An arginine projecting from a helix marked the binding site on the PDZ domain of Escherichia coli RseP, the regulator of sigma-E protease. Hydrophobic residues ran along the same helix, with strands lying beside it. All structures and effects on binding were predictions from computer-built interfaces, not measurements.

Target sequence: IEPVLENVQPNSAASKAGLQAGDRIVKVDGQPLTQWVTFVMLVRDNPGKSLALEIERQGSPLSLTLIPESKPGNGKAIGFVGIEPKVI

Starting nanobody: EVQLVESGGGVVQPGRSLRLSCAASGFTFSSHPMHWVRQAPGKGLEWIGNIDPGGSTDYNPSLKSLVTISRDDSTNTLYLQMNSLRAEDTAIYYCARVNYKLGKDDDDDTSWGKGTLVTVSS

The two are predicted to dock like this:
């Protein structure tokens, strides 16, 4: 699954960061990202921590700051941001 | 409780091969796609590839010629075979089960282990 957004939930950490459907996540904290799987792992492991995103929107680069919200997980807090990836 | 335990890491010389293992428990391993991911020192997470139920694989194009993922559902074990190792392959290697949804109402069934360190030293 490529790191392309399908849905951004309203009133979510993703919508507050300015993410929109169709955005492609290109880097997180200066590190290239090509797969949705690694983005999920970063979000889950970083509740409340500022993540510096570089995205591509309609072919143009954009820098955004994403701060995952925190919820109880299995033994520790986990991050969530209110997005779903494009599957197809 | 879901557990994933990576093993098989160590110090190897460049050009050698290494097979990593991941022991899975606490879920129905045979029905889940599984992933290998690595993190080199000072770098971000890099996806290596995945293997679906039934054995179909997909790989990071930059690593495809160097790696093979397999699974043994009878022993709940995931494998990563790495060939022609290079210094840039030095990393902590994680196996992961990933739920791709990140909504606040989604169940969290994403898990990964503590990783196993591979050091490729000339």
């Amino acid at each position: 699954i490529e790191p392309v957004l399908e849905n951004v939930q309203p009133n979510s950490a993703a919508s507050k960061a300015g993410l929109q459907a169709g955005d492609r996540i290109v880097k997180v904290d200066g590190q290239p990202l090509t797969q949705w799987v690694t983005f999920v792992m970063l979000v889950r492991d970083n509740p409340g921590k500022s993540l510096a995103l570089e995205i591509e929107r309609q072919g143009s680069p954009l820098s955004l700051t994403l701060i995952p919200e925190s919820k109880p997980g299995n033994g520790k807090a986990i991050g969530f941001v209110g997005i779903e990836p494009k599957v197809i | 409780e879901v557990q994933l335990v990576e093993s098989g890491g160590g110090v190897v010389q460049p050009g050698r091969s290494l097979r990593l293992s991941c022991a899975a428990s606490g879920f129905t391993f045979s029905s889940h796609p599984m992933h290998w991911v690595r993190q080199a020192p000072g770098k971000g997470l890099e996806w290596i590839g995945n293997i679906d139920p039934g054995g179909s694989t997909d790989y990071n194009p930059s690593l495809k010629s160097l790696v093979t993922i397999s699974r043994d559902d009878s022993t709940n074990t995931l494998y990563l075979q790495m060939n022609s190792l290079r210094a840039e392959d030095t990393a902590i290697y994680y196996c992961a089960r990933v739920n791709y949804k990140l909504g606040k109402d989604d169940d969290d069934d994403t898990s990964w282990g503590k990783g196993t360190l591979v050091t490729v030293s000339s």

The arginine, target R44, met binder K101, L102, D108 and W112. In the binder's CDR3 loop, L102 lay between the helix and target V81 to I83, while framework residues covered target T38 and M41. Each trial mutated the incumbent, the best design so far.

## Trial 1: D108N

The CDR3 mutation D108N was predicted to be neutral and was not kept. A salt bridge to target R44 became a hydrogen bond, suggesting that the charge was dispensable.

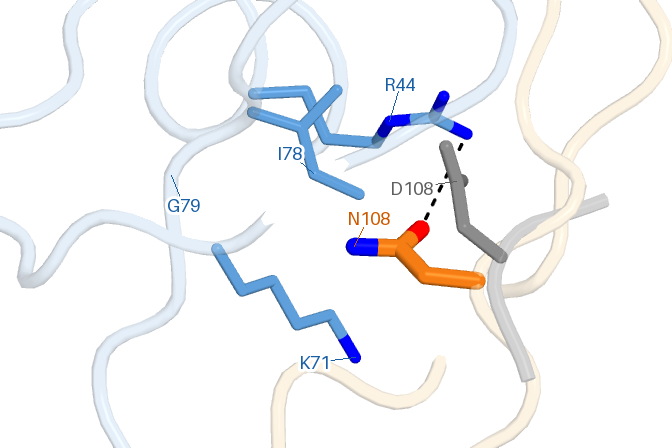
D108N beside target R44 and I78, with the old side chain gray, the new one orange and target residues blue. Dashes in these pictures mark polar contacts in a single prediction; a bond that most other predictions lack is treated as absent in the text.

## Trial 2: K104Y

K104Y, also in CDR3, left predicted binding unchanged, so the incumbent stood. Lysine had rested against target F80 and made a backbone hydrogen bond to target K71, whereas tyrosine only grazed them. Those contacts apparently contributed little here.

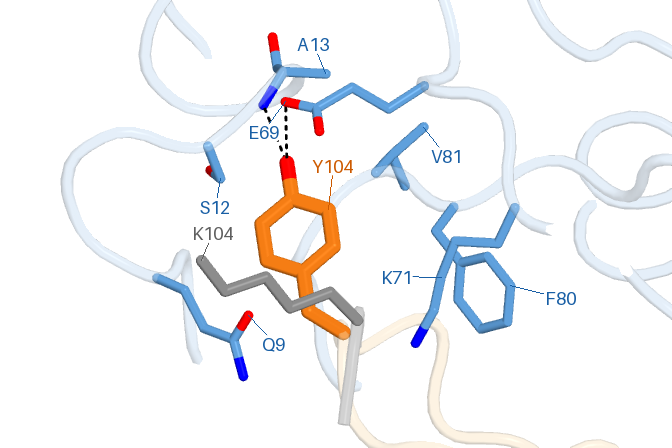
K104Y near target Q9, K71 and F80.

## Trial 3: V98R/L102D

The CDR3 pair V98R/L102D came out far behind in the prediction. V98 had covered target V37 and V40, and L102 had nestled among target F39, V40, V43, V81 and I83. The variant could not be placed reliably. Burying charge on these nonpolar surfaces was probably costly, but neither mutation was tested alone.

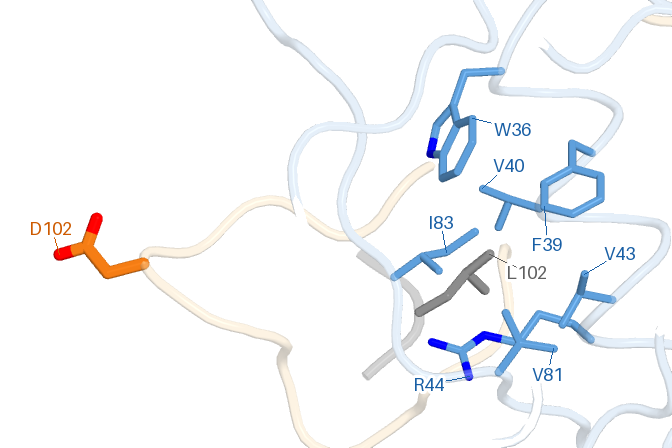
L102D laid onto the earlier design's pose, among target F39, V43 and I83.

## Trial 4: Y100P

Y100P in CDR3 was predicted to improve binding and entered the incumbent. Proline kept the contacts with target I1 and P85 and the backbone hydrogen bond to target W36. Packing against W36 disappeared, as did binder D108's salt bridge. The contacts did not explain the gain; proline may have stiffened the loop in a useful shape.

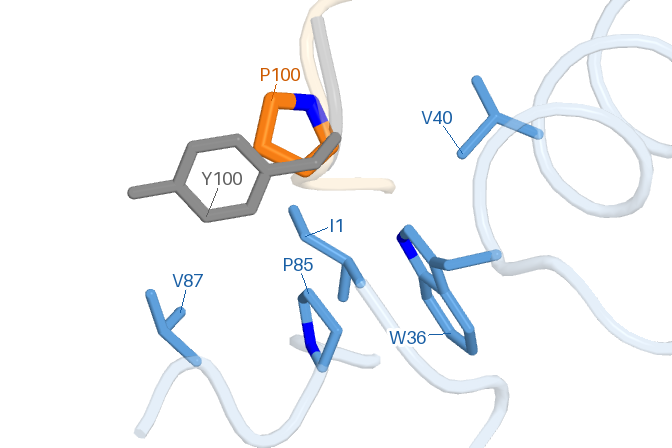
Y100P beside target I1, W36 and P85.

## Trial 5: P100D

Predicted binding was reduced by P100D. No dependable placement emerged for comparison with proline's contacts, but aspartate would both loosen the backbone and bring charge toward nonpolar target I1 and P85.

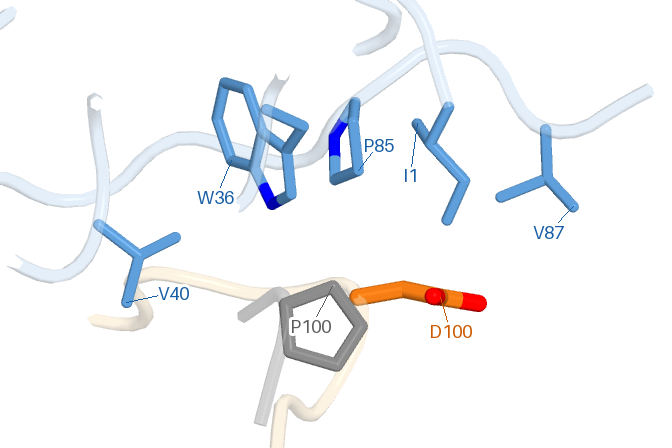
P100D with target I1, W36 and P85.

## Trial 6: N99S/D106N

N99S/D106N was predicted to be deleterious. Both CDR3 positions made only glancing contact before and after. Elsewhere, binder G44, V98 and P100 lost contacts with target Q31, V40 and I1, respectively, although binder T110 gained a hydrogen bond. Either mutation might have shifted the loop.

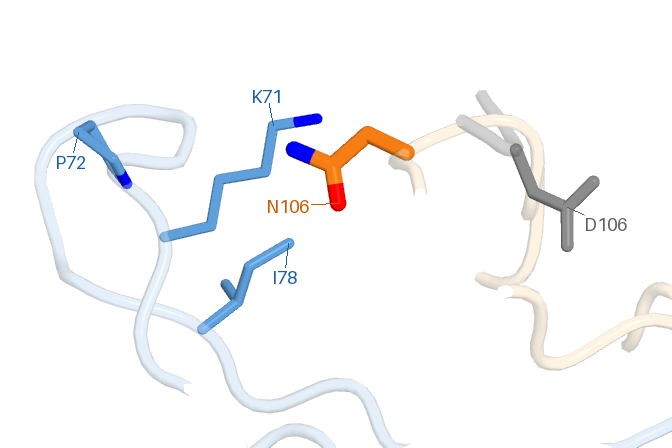
D106N near target K71, P72 and I78.

## Trial 7: K104E

With K104E, predicted binding was unchanged, and lysine stayed. Glutamate preserved the backbone hydrogen bond to target K71 and the contact with target F80, neither of which required a particular charge.

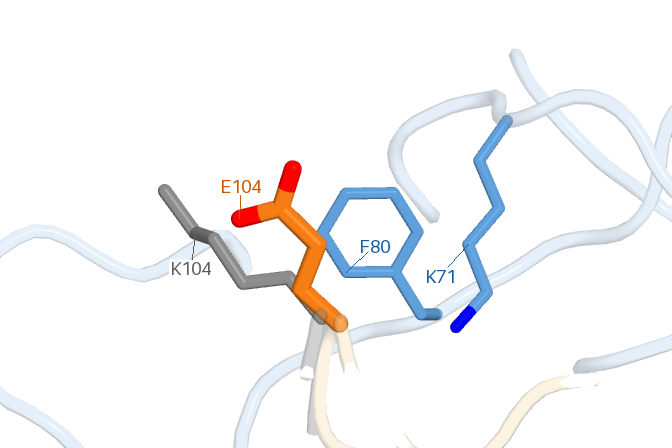
K104E beside target K71 and F80.

## Trial 8: G103H/D108M

G103H/D108M came out level in the prediction and was set aside. Where the CDR3 glycine had skimmed the surface, histidine lay against target Q9 and G82 to E84, hydrogen bonding to E84. Binder position 108 had no lasting contact before or after. Hydrogen bonds lost at binder G44 and K101 may have offset the gains.

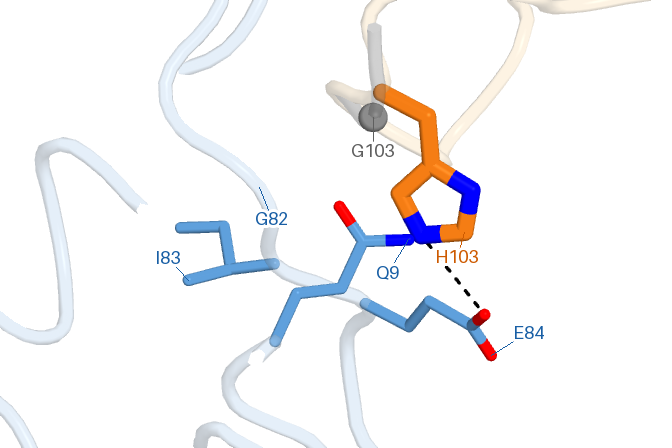
G103H with target Q9, G82, I83 and E84.

## Trial 9: V98L/G103T

V98L/G103T was predicted to be neutral, leaving the incumbent in place. Leucine added target W36 to valine's contacts, and threonine engaged target Q9, G82 and K71, which glycine had only brushed. Extra contacts alone were evidently insufficient.

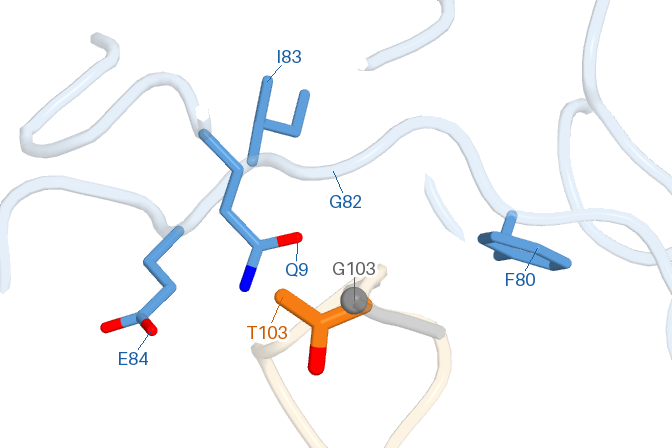
G103T near target Q9 and G82.

## Trial 10: K101R/G103Y

The CDR3 pair K101R/G103Y came out ahead in the prediction, and both mutations were carried forward. Arginine formed a salt bridge with target E84, while lysine's backbone hydrogen bond to target R44 was lost. Unlike glycine, tyrosine covered target Q9 and G82 to E84 and hydrogen bonded to target N7 and E84. Binder D108 also regained its salt bridge. Charge pairing and ring packing could both have helped, but their shares were not separated.

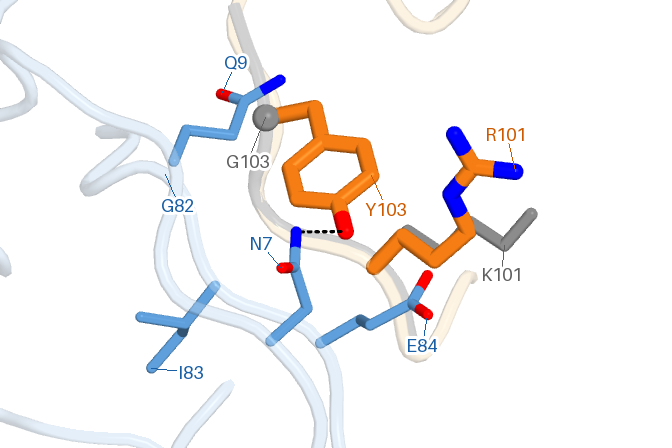
K101R/G103Y beside target N7, Q9 and E84.

## Trial 11: Y103Q

Y103Q was predicted to impair binding. Glutamine retained the hydrogen bond to target E84 but lost target N7 and I83. This suggested that tyrosine's broad ring and far-reaching hydroxyl suited the strand surface better than a flexible amide.

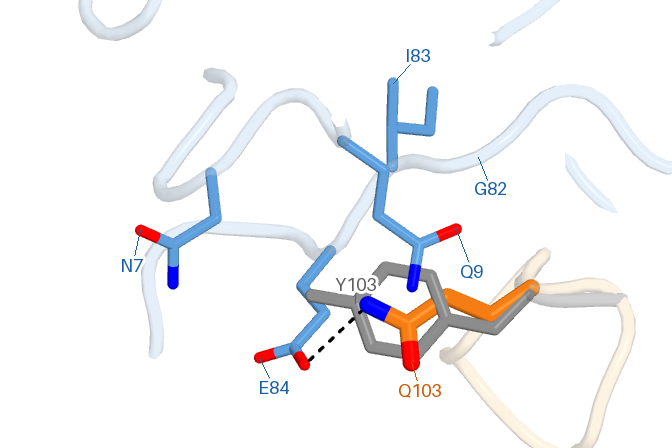
Y103Q with target N7, I83 and E84.

## Trial 12: K104E

Tried again alongside binder R101 and Y103, K104E was predicted to be beneficial and was adopted. Glutamate kept lysine's contacts and also pressed against target K71. Binder A96, L102 and Y103 gained contacts with target M41, W36 and R44, respectively, while binder D106 and D108 lost some. An acid plausibly suited the positive K71, although they formed no salt bridge, and the earlier neutral result implied that any advantage depended on the surrounding loop.

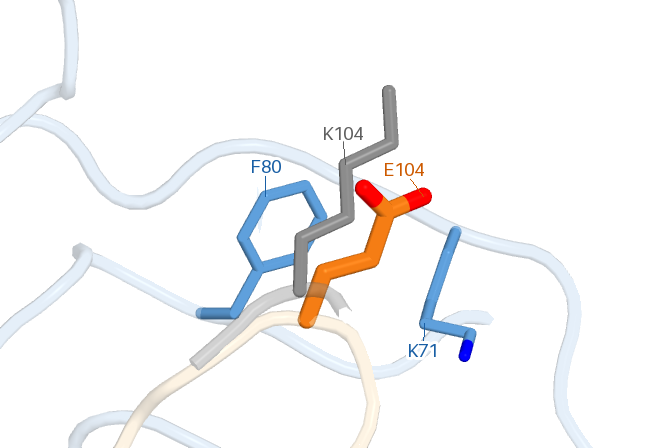
K104E next to target K71 and F80.

## Trial 13: P33T

P33T in CDR1 made no appreciable difference to predicted binding and was not retained. Neither residue consistently reached the target, which probably explained the tolerance.

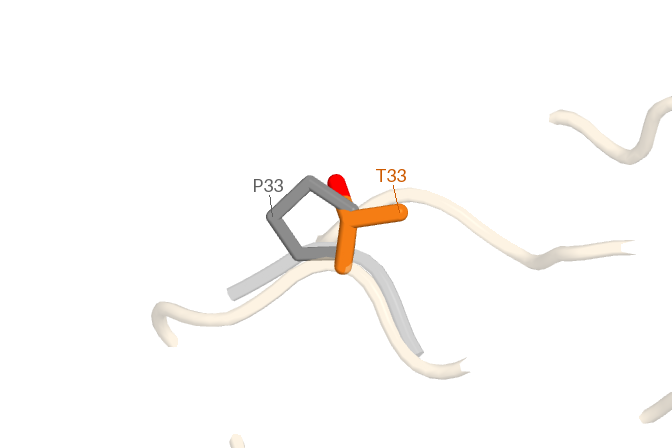
P33T, with no target residue close enough to draw.

## Trial 14: P100L

Predicted binding was greatly reduced by P100L. Leucine kept proline's contacts and added packing against target W36, yet binder A96, Y103 and E104 lost their recently gained contacts. This fitted the idea that proline helped by shaping the loop.

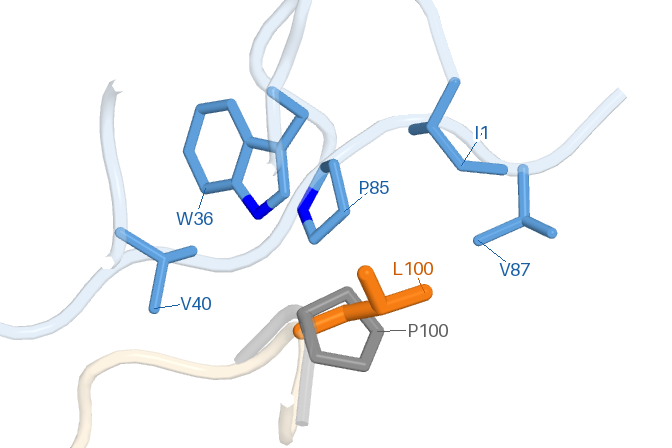
P100L beside target I1, W36 and P85.

## Trial 15: P100I

P100I came out behind in the prediction, though less severely than leucine. Isoleucine likewise added packing against target W36 while the same contacts disappeared elsewhere. Branching near the backbone apparently could not replace proline's ring.

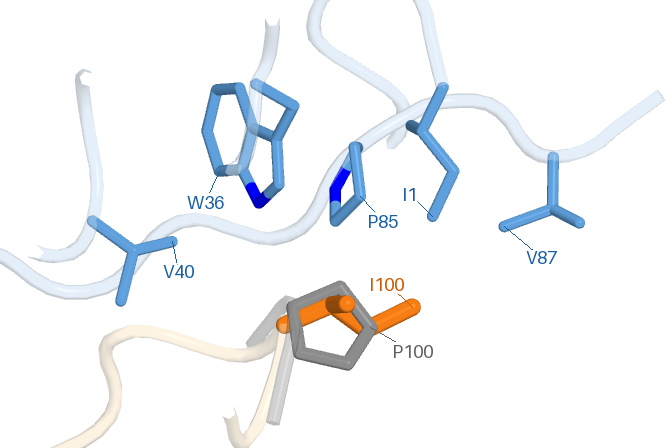
P100I near target I1, W36 and P85.

## Trial 16: A96I

A96I, at the base of CDR3, was predicted to be strongly deleterious. Alanine had touched target M41, and isoleucine also reached target V37. However, binder V98 lost target V40, and binder Y103 and E104 each lost an interaction. The added bulk may have displaced the loop from the helix.

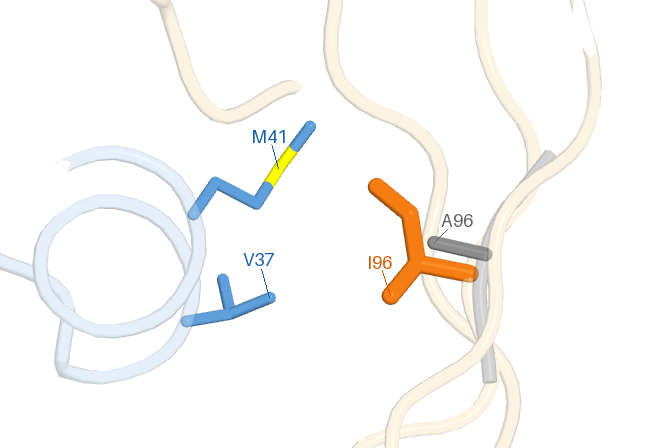
A96I beside target V37 and M41.

## What the target favored

The best design carried Y100P/K101R/G103Y/K104E. It came out far ahead of the starting nanobody in the prediction, with a confidently modelled interface.

Final nanobody: EVQLVESGGGVVQPGRSLRLSCAASGFTFSSHPMHWVRQAPGKGLEWIGNIDPGGSTDYNPSLKSLVTISRDDSTNTLYLQMNSLRAEDTAIYYCARVNPRLYEDDDDDTSWGKGTLVTVSS

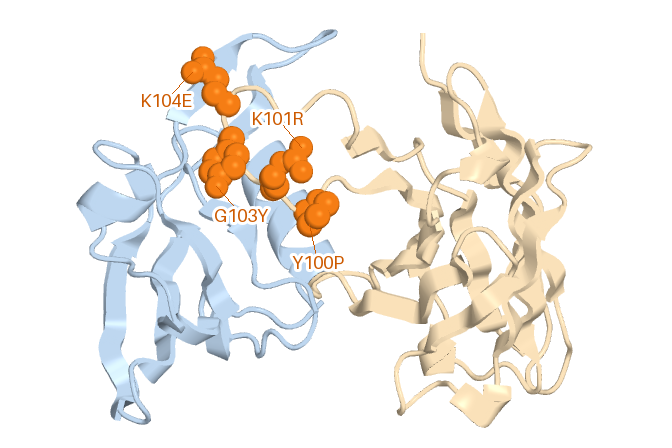
The final complex, with the target pale blue, the binder pale orange and the mutated side chains as orange spheres.

The predictions favored a largely hydrophobic face against the target helix around V37 to M41. Binder H35, V37, L45, W47 and W112, none of which was varied, supplied it together with a small A96 and an aliphatic residue at 98. Binder L102 appeared to anchor the loop, its side chain in a nonpolar pocket and its backbone paired with target V81 to I83.

Around that anchor, the preferred binder had proline at 100 and tyrosine at 103, reaching target N7 and E84. Arginine at 101 accompanied the tyrosine, although its own contribution remained unresolved, and glutamate at 104 was favored near target K71 only once both were present. The predictions argued against enlarging A96 to isoleucine, replacing P100, exchanging Y103 for glutamine, introducing charges at 98 and 102 together, or combining N99S with D106N.